# Nanobody substitutions against a condensation domain-containing protein

The target is a condensation domain-containing protein, possibly a single domain of it: MNPTQYMYLGPNRPFGLPLVTRAIFRGDPEKTFPQLSALFEQHKELRTLFVPVAELATSRMLLTMQGTALHNAYAAIKSASAKARK

The starting nanobody, numbered sequentially like the target, is: QVQLQESGGGLVQAGGSLRLSCAASGSNSDFQFWGWYRQAPGKEREQVAGIHRSWYADYADSVKGRFTISRDNDTVYLQMNSLKPEDTAVYYCAALIPRSEGSDRPKLYWGQGTQVTVSS

Predicted starting complex, target first:
Amino acid sequence: MNPTQYMYLGPNRPFGLPLVTRAIFRGDPEKTFPQLSALFEQHKELRTLFVPVAELATSRMLLTMQGTALHNAYAAIKSASAKARK
Amino acid sequence: QVQLQESGGGLVQAGGSLRLSCAASGSNSDFQFWGWYRQAPGKEREQVAGIHRSWYADYADSVKGRFTISRDNDTVYLQMNSLKPEDTAVYYCAALIPRSEGSDRPKLYWGQGTQVTVSS
């Protein structure tokens, strides 16, 4: 049984995590980065940025398009992460 | 040229249901994603639900369990149950084509919107 693969499409090092864009996860990303559990509750848009690899082609297009959930989530996490560093 | 037309909006009492439809017409129907968005006065437009060609779907947290997105070919639907006054908004249909006529870039097409009003 193979776990679902996810790709992170958000900005690099969100909230200081050593997480880079296009990183791939087998199964829940929270198992690799337990800090994500709290961050997902604090910043709901962050979970949106972990997309199933099977949906990657369409998701990358949506990421570039204003108004989509992915585009807005990227901007929200980039802004929130920058504020957290201050 | 692709055109999207929403229908099914209207006035409904809280707890009621509505079903929105969005029909696509035009010379190209290679849609890869359909979305329902909404905008209330003075607020930013938000994605309510989206569905991919593969049937992978996602929902805003505020509507999970109450709204269902579905599609039949190039017609997309939004079933809205257990409606609340805070669901009052103009609802927009959107659809993504990876390559539109005369373009080599992805394009997101938008409908004109349909008003949904939920009274208490």
């Amino acid at each position: 049984m193979n776990p679902t693969q996810y790709m992170y499409l958000g900005p690099n090092r969100p909230f200081g995590l050593p997480l880079v864009t296009r990183a791939i996860f087998r199964g829940d990303p929270e198992k690799t980065f337990p800090q994500l559990s709290a961050l997902f509750e604090q910043h709901k848009e962050l979970r949106t940025l972990f997309v199933p690899v099977a949906e990657l082609a369409t998701s990358r297009m949506l990421l570039t398009m204003q108004g989509t959930a992915l585009h807005n989530a990227y901007a929200a996490i980039k802004s929130a992460s920058a504020k957290a560093r201050k | 040229q692709v055109q999207l037309q929403e229908s099914g909006g209207g006035l409904v009492q809280a707890g009621g249901s509505l079903r929105l439809s969005c029909a696509a017409s035009g010379s190209n129907s290679d849609f890869q994603f359909w979305g329902w968005y909404r905008q209330a006065p003075g607020k930013e437009r938000e994605q309510v639900a989206g569905i991919h060609r593969s049937w992978y779907a996602d929902y805003a947290d505020s509507v999970k369990g109450r709204f269902t997105i579905s599609r039949d070919n190039d017609t997309v639907y939004l079933q809205m149950n257990s409606l609340k006054p805070e669901d009052t908004a103009v609802y927009y249909c959107a659809a993504l084509i990876p390559r539109s006529e005369g373009s080599d870039r992805p394009k997101l097409y938008w409908g004109q919107g349909t008003q949904v009003t939920v009274s208490s």

All structures and binding changes here are computed predictions, not measurements.

## Step 1: D58I/L108Q

The binder's D58 in CDR2 becomes hydrophobic and its L108 in CDR3 becomes polar. Neither has known contacts, because the starting design, the first incumbent, cannot be placed reliably on the target. The predicted outcome for binding is a decline. The variant's position is also uncertain, so contacts offer no explanation.

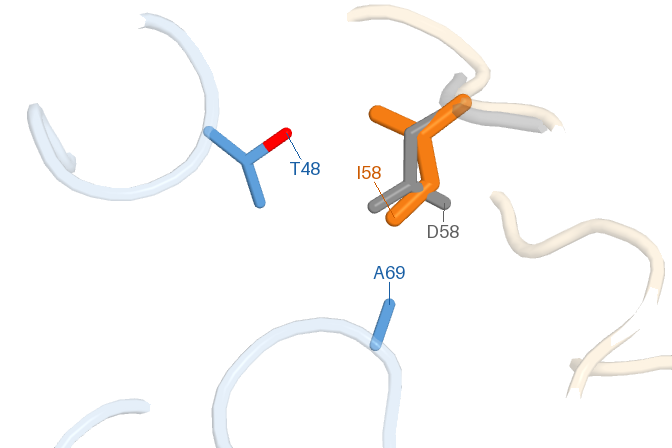
D58I near target T48 and A69, designs overlaid, with the old side chain gray, the new one orange and target residues blue. The close-ups each come from a single predicted structure, whose polar contacts are dashed; some don't hold up in repeat predictions, and the text doesn't count them.

## Step 2: Q32L/F33M/L108F

This step puts leucine and methionine in CDR1 and an aromatic ring in CDR3, all at positions without established partners. The binder is then expected to grip more loosely than the incumbent. The added nonpolar surface brings no defined interface.

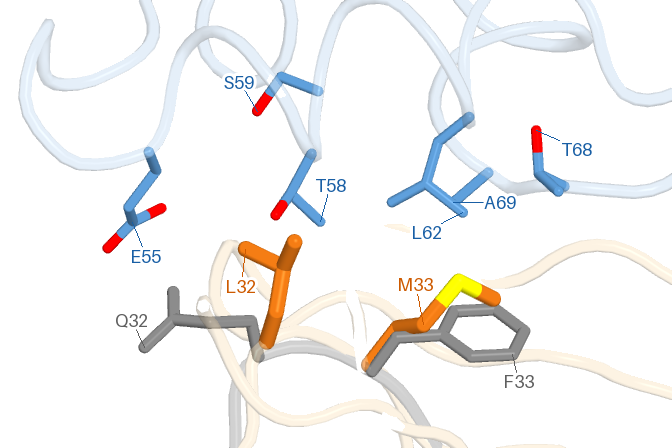
Q32L and F33M, designs overlaid, with target residues including E55, T58 and L62.

## Step 3: L108Q

The CDR3 leucine, with no assignable contacts, now becomes glutamine on its own. This variant is predicted to bind less favorably than the incumbent. Its placement stays unresolved, so the amide alone does not anchor the binder.

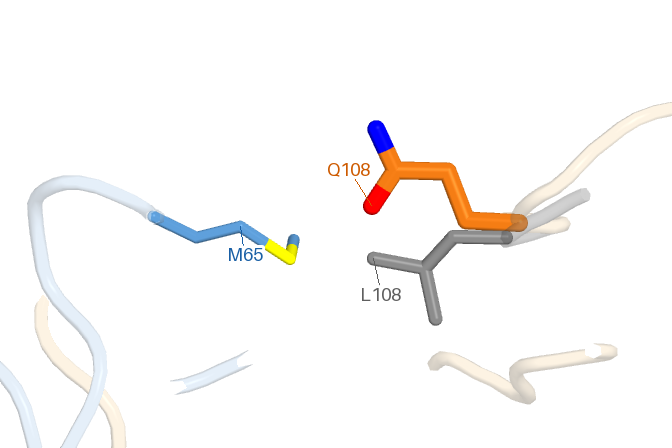
L108Q near target M65, designs overlaid.

## Step 4: K107T

Threonine removes a long, positively charged CDR3 side chain that has no known partner. Predicted binding declines. With neither design reliably docked, the loss cannot be traced to a broken charge pair.

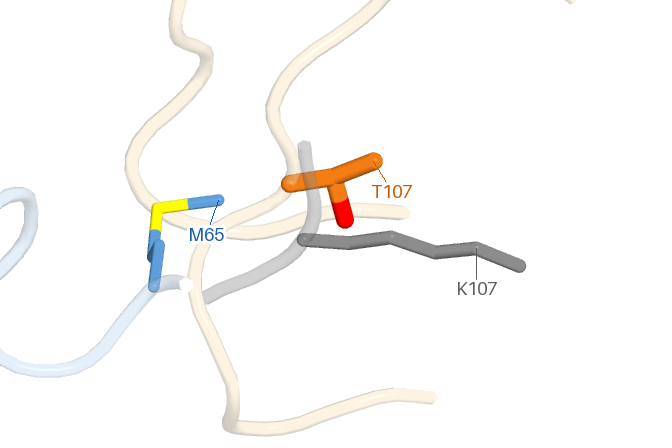
K107T near target M65.

## Step 5: F33Y

A hydroxyl is added to the binder's F33 ring in CDR1, whose contacts are unknown. The modelled grip is looser than the incumbent's. Tyrosine can form hydrogen bonds, but no dependable partner emerges.

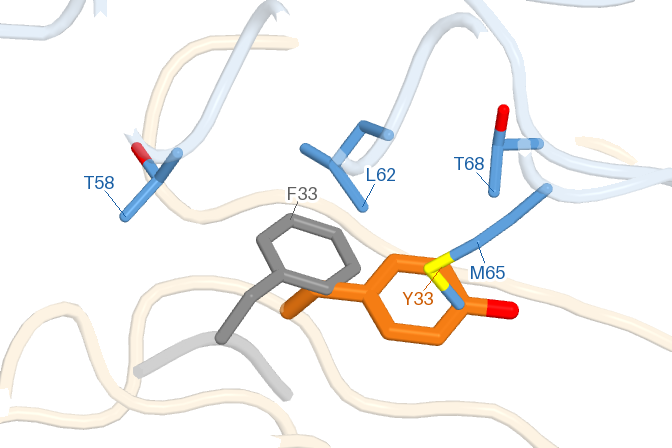
F33Y with target T58, L62, M65 and T68.

## Step 6: S54G

The binder's S54 in CDR2, also without defined contacts, loses its side chain. The variant's computed binding is less favorable than the incumbent's. Glycine generally makes loops more flexible, but the uncertain complex leaves the cause open.

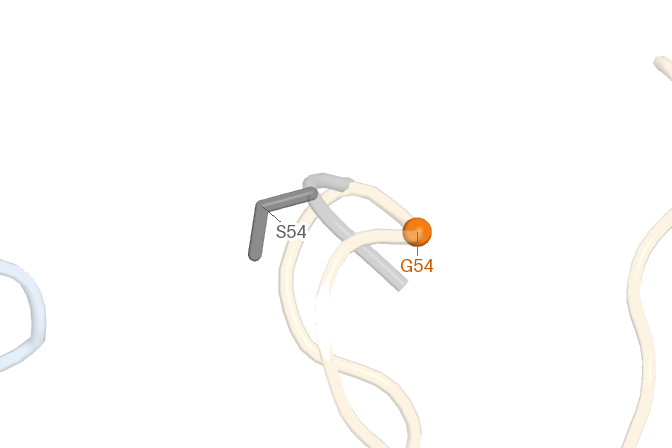
S54G, designs overlaid, with no target residue close enough to draw.

## Step 7: H52N/L108Y

A smaller amide replaces histidine in CDR2, and tyrosine replaces leucine in CDR3. Neither old residue has a settled place on the target. The computed result is a decline in binding, with no trustworthy contacts to explain it.

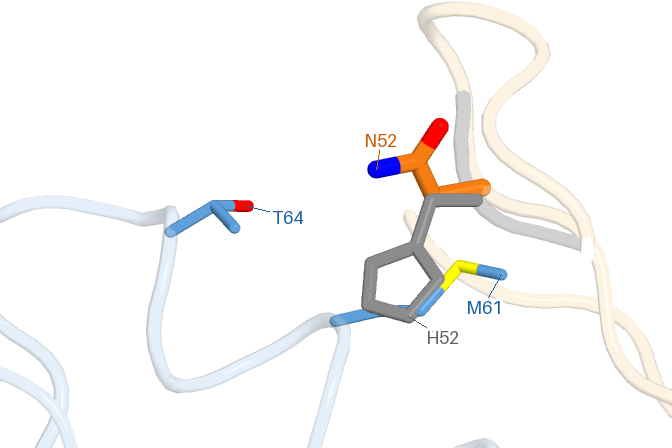
H52N near target M61 and T64, designs overlaid.

## Step 8: H52L

The same CDR2 histidine, its partners still unknown, becomes a nonpolar leucine. The binder is predicted to hold the target more loosely than the incumbent does. Its orientation remains undetermined.

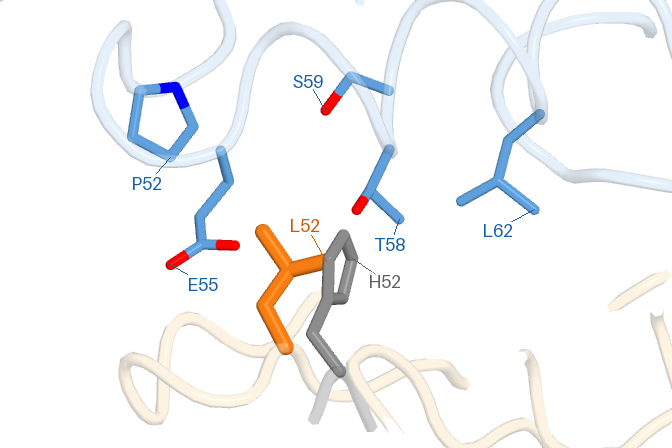
H52L with target residues including E55, T58 and L62.

## Step 9: P98I

Isoleucine lifts proline's backbone constraint at a CDR3 position with no established contacts. Modelled binding is less favorable than the incumbent's. No clear interface appears to show why.

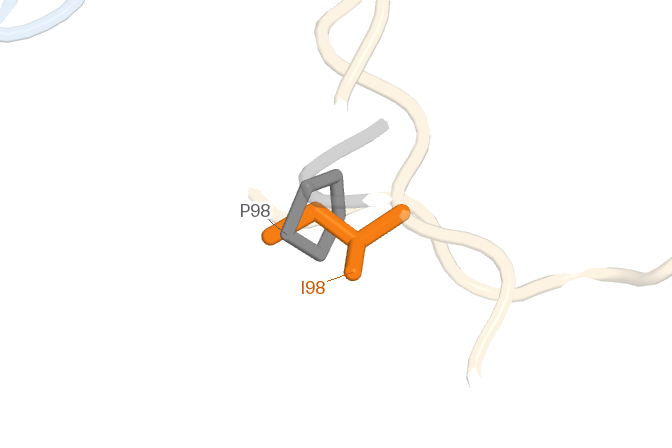
P98I, designs overlaid, with no target residue in drawing range.

## Step 10: P106M

Another CDR3 proline without known partners becomes a flexible methionine. The predicted effect on binding is a decline. The longer side chain finds no reliable site.

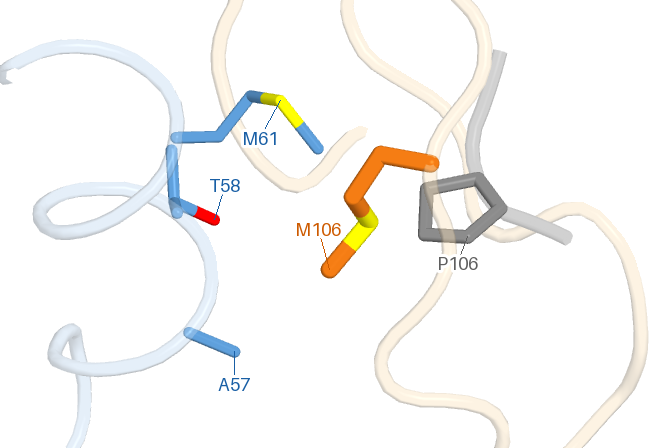
P106M near target A57, T58 and M61, designs overlaid.

## Step 11: P106F

The same unplaced proline becomes phenylalanine. The expected grip is weaker than the incumbent's. As with methionine, a larger hydrophobic group leaves the complex unresolved, and the starting design remains the incumbent.

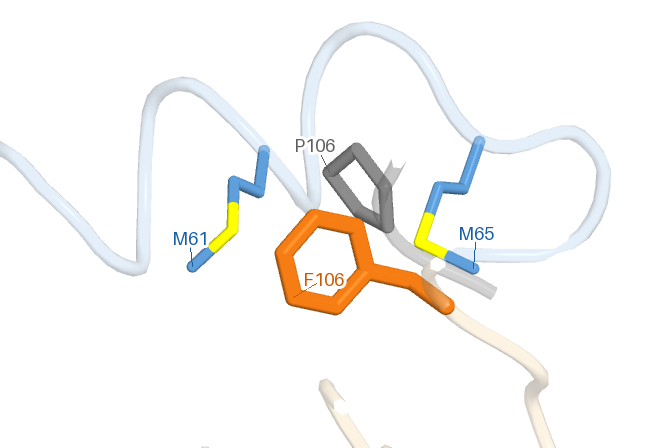
P106F near target M61 and M65.

## Step 12: F33H/P98L/L108Q

Histidine enters CDR1, while leucine and glutamine enter CDR3. None of the replaced residues has defined contacts. This variant is predicted to bind more favorably than the incumbent and takes its place, carrying all three substitutions forward.

The binder now has a credible position. Its H33 rests against T58 and L62 on a target helix, its L98 against T58 and M61 on that helix, and its Q108 against M65 in the following loop. Leucine plausibly suits this largely nonpolar patch, while histidine offers a flat ring with polar edges. No single substitution can take the credit. L108Q alone lowers predicted binding, so the gain needs at least one of the others.

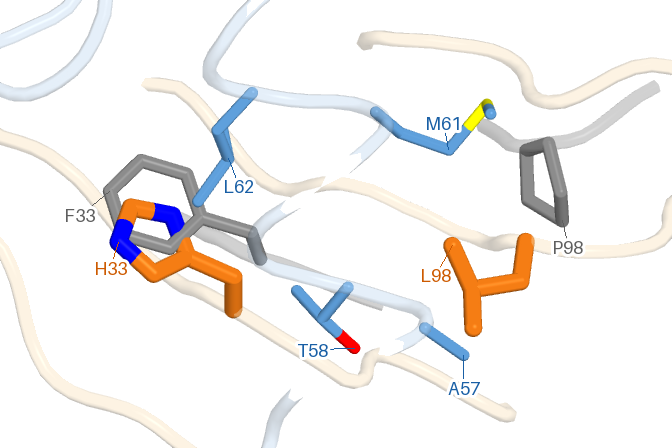
F33H and P98L with target A57, T58, M61 and L62.

## Step 13: Q32G/Y59L/L96F

The binder's Q32 in CDR1 grazes target T58, and its Y59 in CDR2 grazes target T48. Its L96 in CDR3 sits against target L62 and M65. They become glycine, leucine and phenylalanine, respectively. The predicted outcome is a steep decline, and the incumbent stays.

The variant can no longer be placed reliably. A rigid ring may crowd the patch that L96 fits, although either of the other substitutions could be responsible.

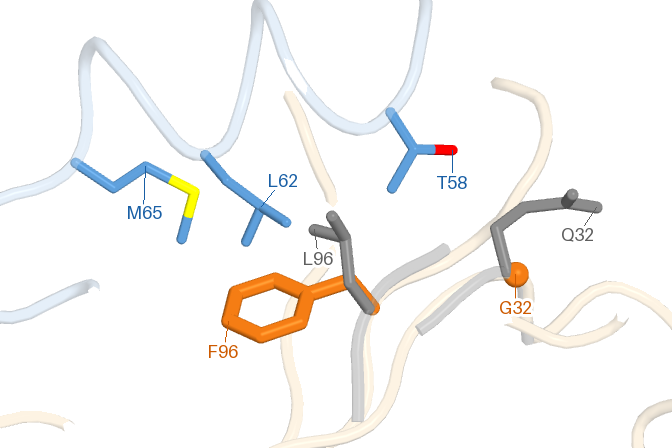
L96F and Q32G with target T58, L62 and M65, designs overlaid.

## Step 14: S54D/P106W

The binder's S54 hydrogen-bonds to target E55, and its P106 lies against target M61. With aspartate and tryptophan in their places, the binder is expected to grip far more loosely than the incumbent, which is retained.

The defined interface disappears. Aspartate would put a negative charge beside E55 in place of a hydrogen-bond donor, and tryptophan may be too bulky beside M61. This step cannot separate the two effects.

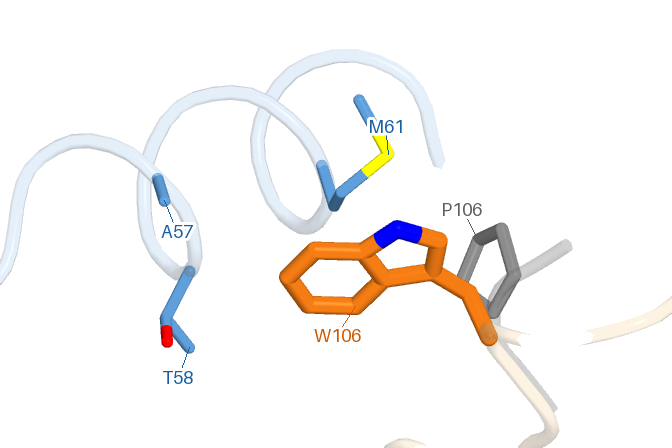
P106W with target A57, T58 and M61, designs overlaid.

## Step 15: H52Y/L98I

The binder's H52 hydrogen-bonds to target E55 and leans on E55 and T58, while its L98 contacts target T58 and M61. Tyrosine enlarges the first, and isoleucine moves the second's branch nearer the backbone. The variant's computed binding is far less favorable, so the incumbent stands.

Its placement becomes uncertain. Tyrosine may not fit beside E55, or isoleucine may meet the helix poorly. Neither is isolated here.

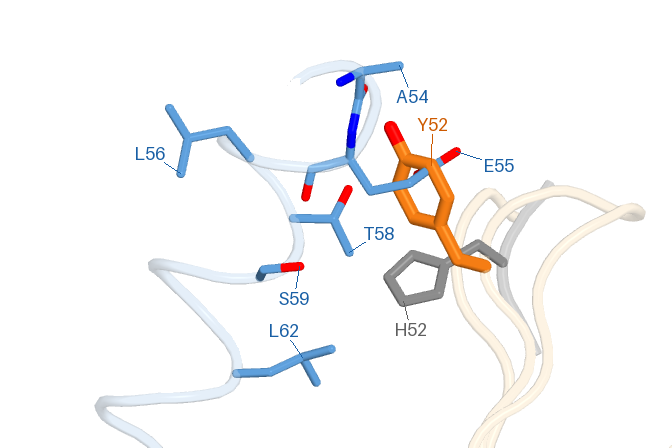
H52Y with target residues including E55, T58 and L62, designs overlaid.

## Step 16: H52G

Glycine removes the binder's H52 side chain, which hydrogen-bonds to target E55 and contacts E55 and T58. The predicted outcome for binding is an improvement, and this variant becomes the incumbent.

G52 only brushes E55, but the backbones of binder R53 and S54 now hydrogen-bond to that glutamate. Binder Q32 settles against target T58, while binder L96 loses contact with target M65. Removing the ring probably lets CDR2 approach E55 with its main chain, repaying the lost side-chain bond. This fits the earlier results, since asparagine, leucine and tyrosine all leave bulk here, though each is tested on a different background or alongside another substitution.

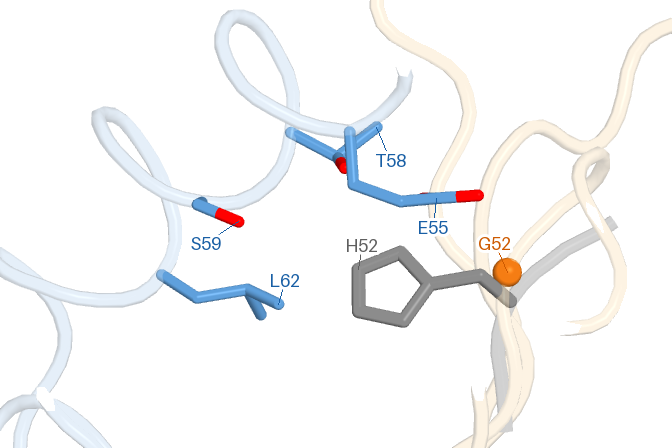
H52G with target E55, T58, S59 and L62.

## Step 17: Q32N/D58I

The binder's Q32, resting on target T58, is shortened to asparagine. Its D58, only in marginal contact with target T48 and A69, becomes isoleucine. The binder is then predicted to grip far more tightly than the incumbent, and both substitutions are kept.

I58 lies against A69 and L70 on a target helix, while N32 only skims target E55 and T58. Binder Y56 gains a hydrogen bond to the backbone of target F50, and binder K64 gains one to the backbone of target K44. Binder D61 meets target E45, and binder L96 leaves target T58.

Replacing a carboxylate with a hydrocarbon beside alanine and leucine may help seat this side of the nanobody, though Q32N could also contribute. D58I accompanies a predicted decline in step 1, so any benefit probably depends on the surrounding substitutions.

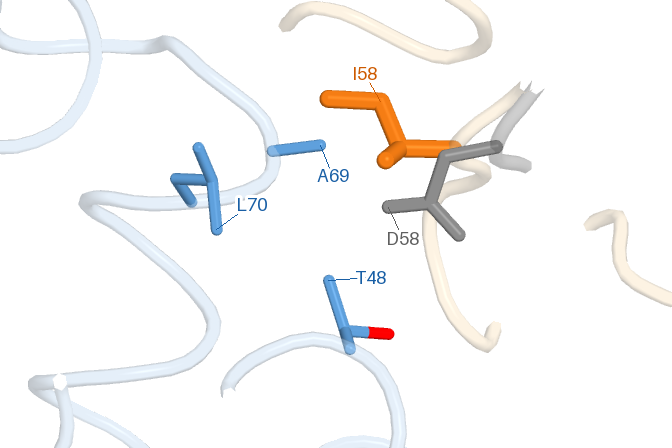
D58I with target T48, A69 and L70.

## The resulting design

The best design overall carries Q32N/F33H/H52G/D58I/P98L/L108Q. It has a confidently modelled interface and far better predicted binding than the start.

Its sequence is: QVQLQESGGGLVQAGGSLRLSCAASGSNSDFNHWGWYRQAPGKEREQVAGIGRSWYAIYADSVKGRFTISRDNDTVYLQMNSLKPEDTAVYYCAALILRSEGSDRPKQYWGQGTQVTVSS

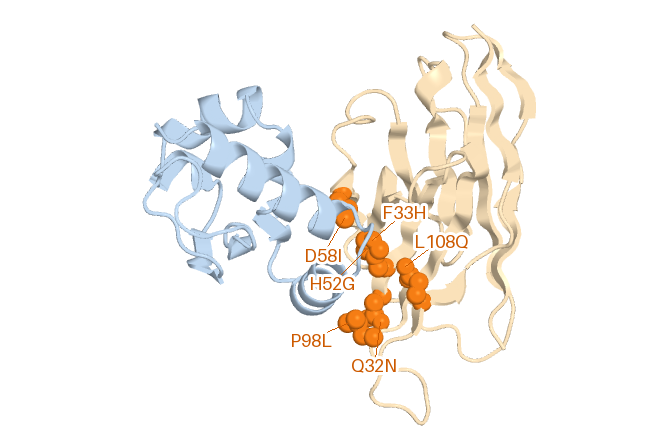
The whole final complex, with the target pale blue, the binder pale orange and side chains that differ from the start as orange spheres.

## What this target wants

The predictions favor moderately sized side chains over target A57, T58, M61, L62 and M65. The binder covers this patch with nonpolar L96, L98 and P106, together with the ring of H33 and the uncharged Q108. Target A69 and L70 form another nonpolar site, suited to an aliphatic residue such as binder I58.

At target E55, the models favor hydrogen-bond donors: the backbones of binder R53 and S54 and the S54 hydroxyl, with glycine at 52 apparently making room. Binder Y56 bonds to the target's F50 backbone and rests on P52. The framework also contributes polar groups, with Q47 bonding to the backbones of target G67 and A69, and K64 to target T48 and the K44 backbone. Binder D61 contacts target K44 and E45, but its like charge near E45 is an untested liability.

The predictions argue against large aromatics at binder positions 52, 96 and 106, an acid at 54 and isoleucine at 98, although the clearest losses all come from combined substitutions. Substitutions judged before the binder has a defined position deserve another look, since both L108Q and D58I first appear in losing variants.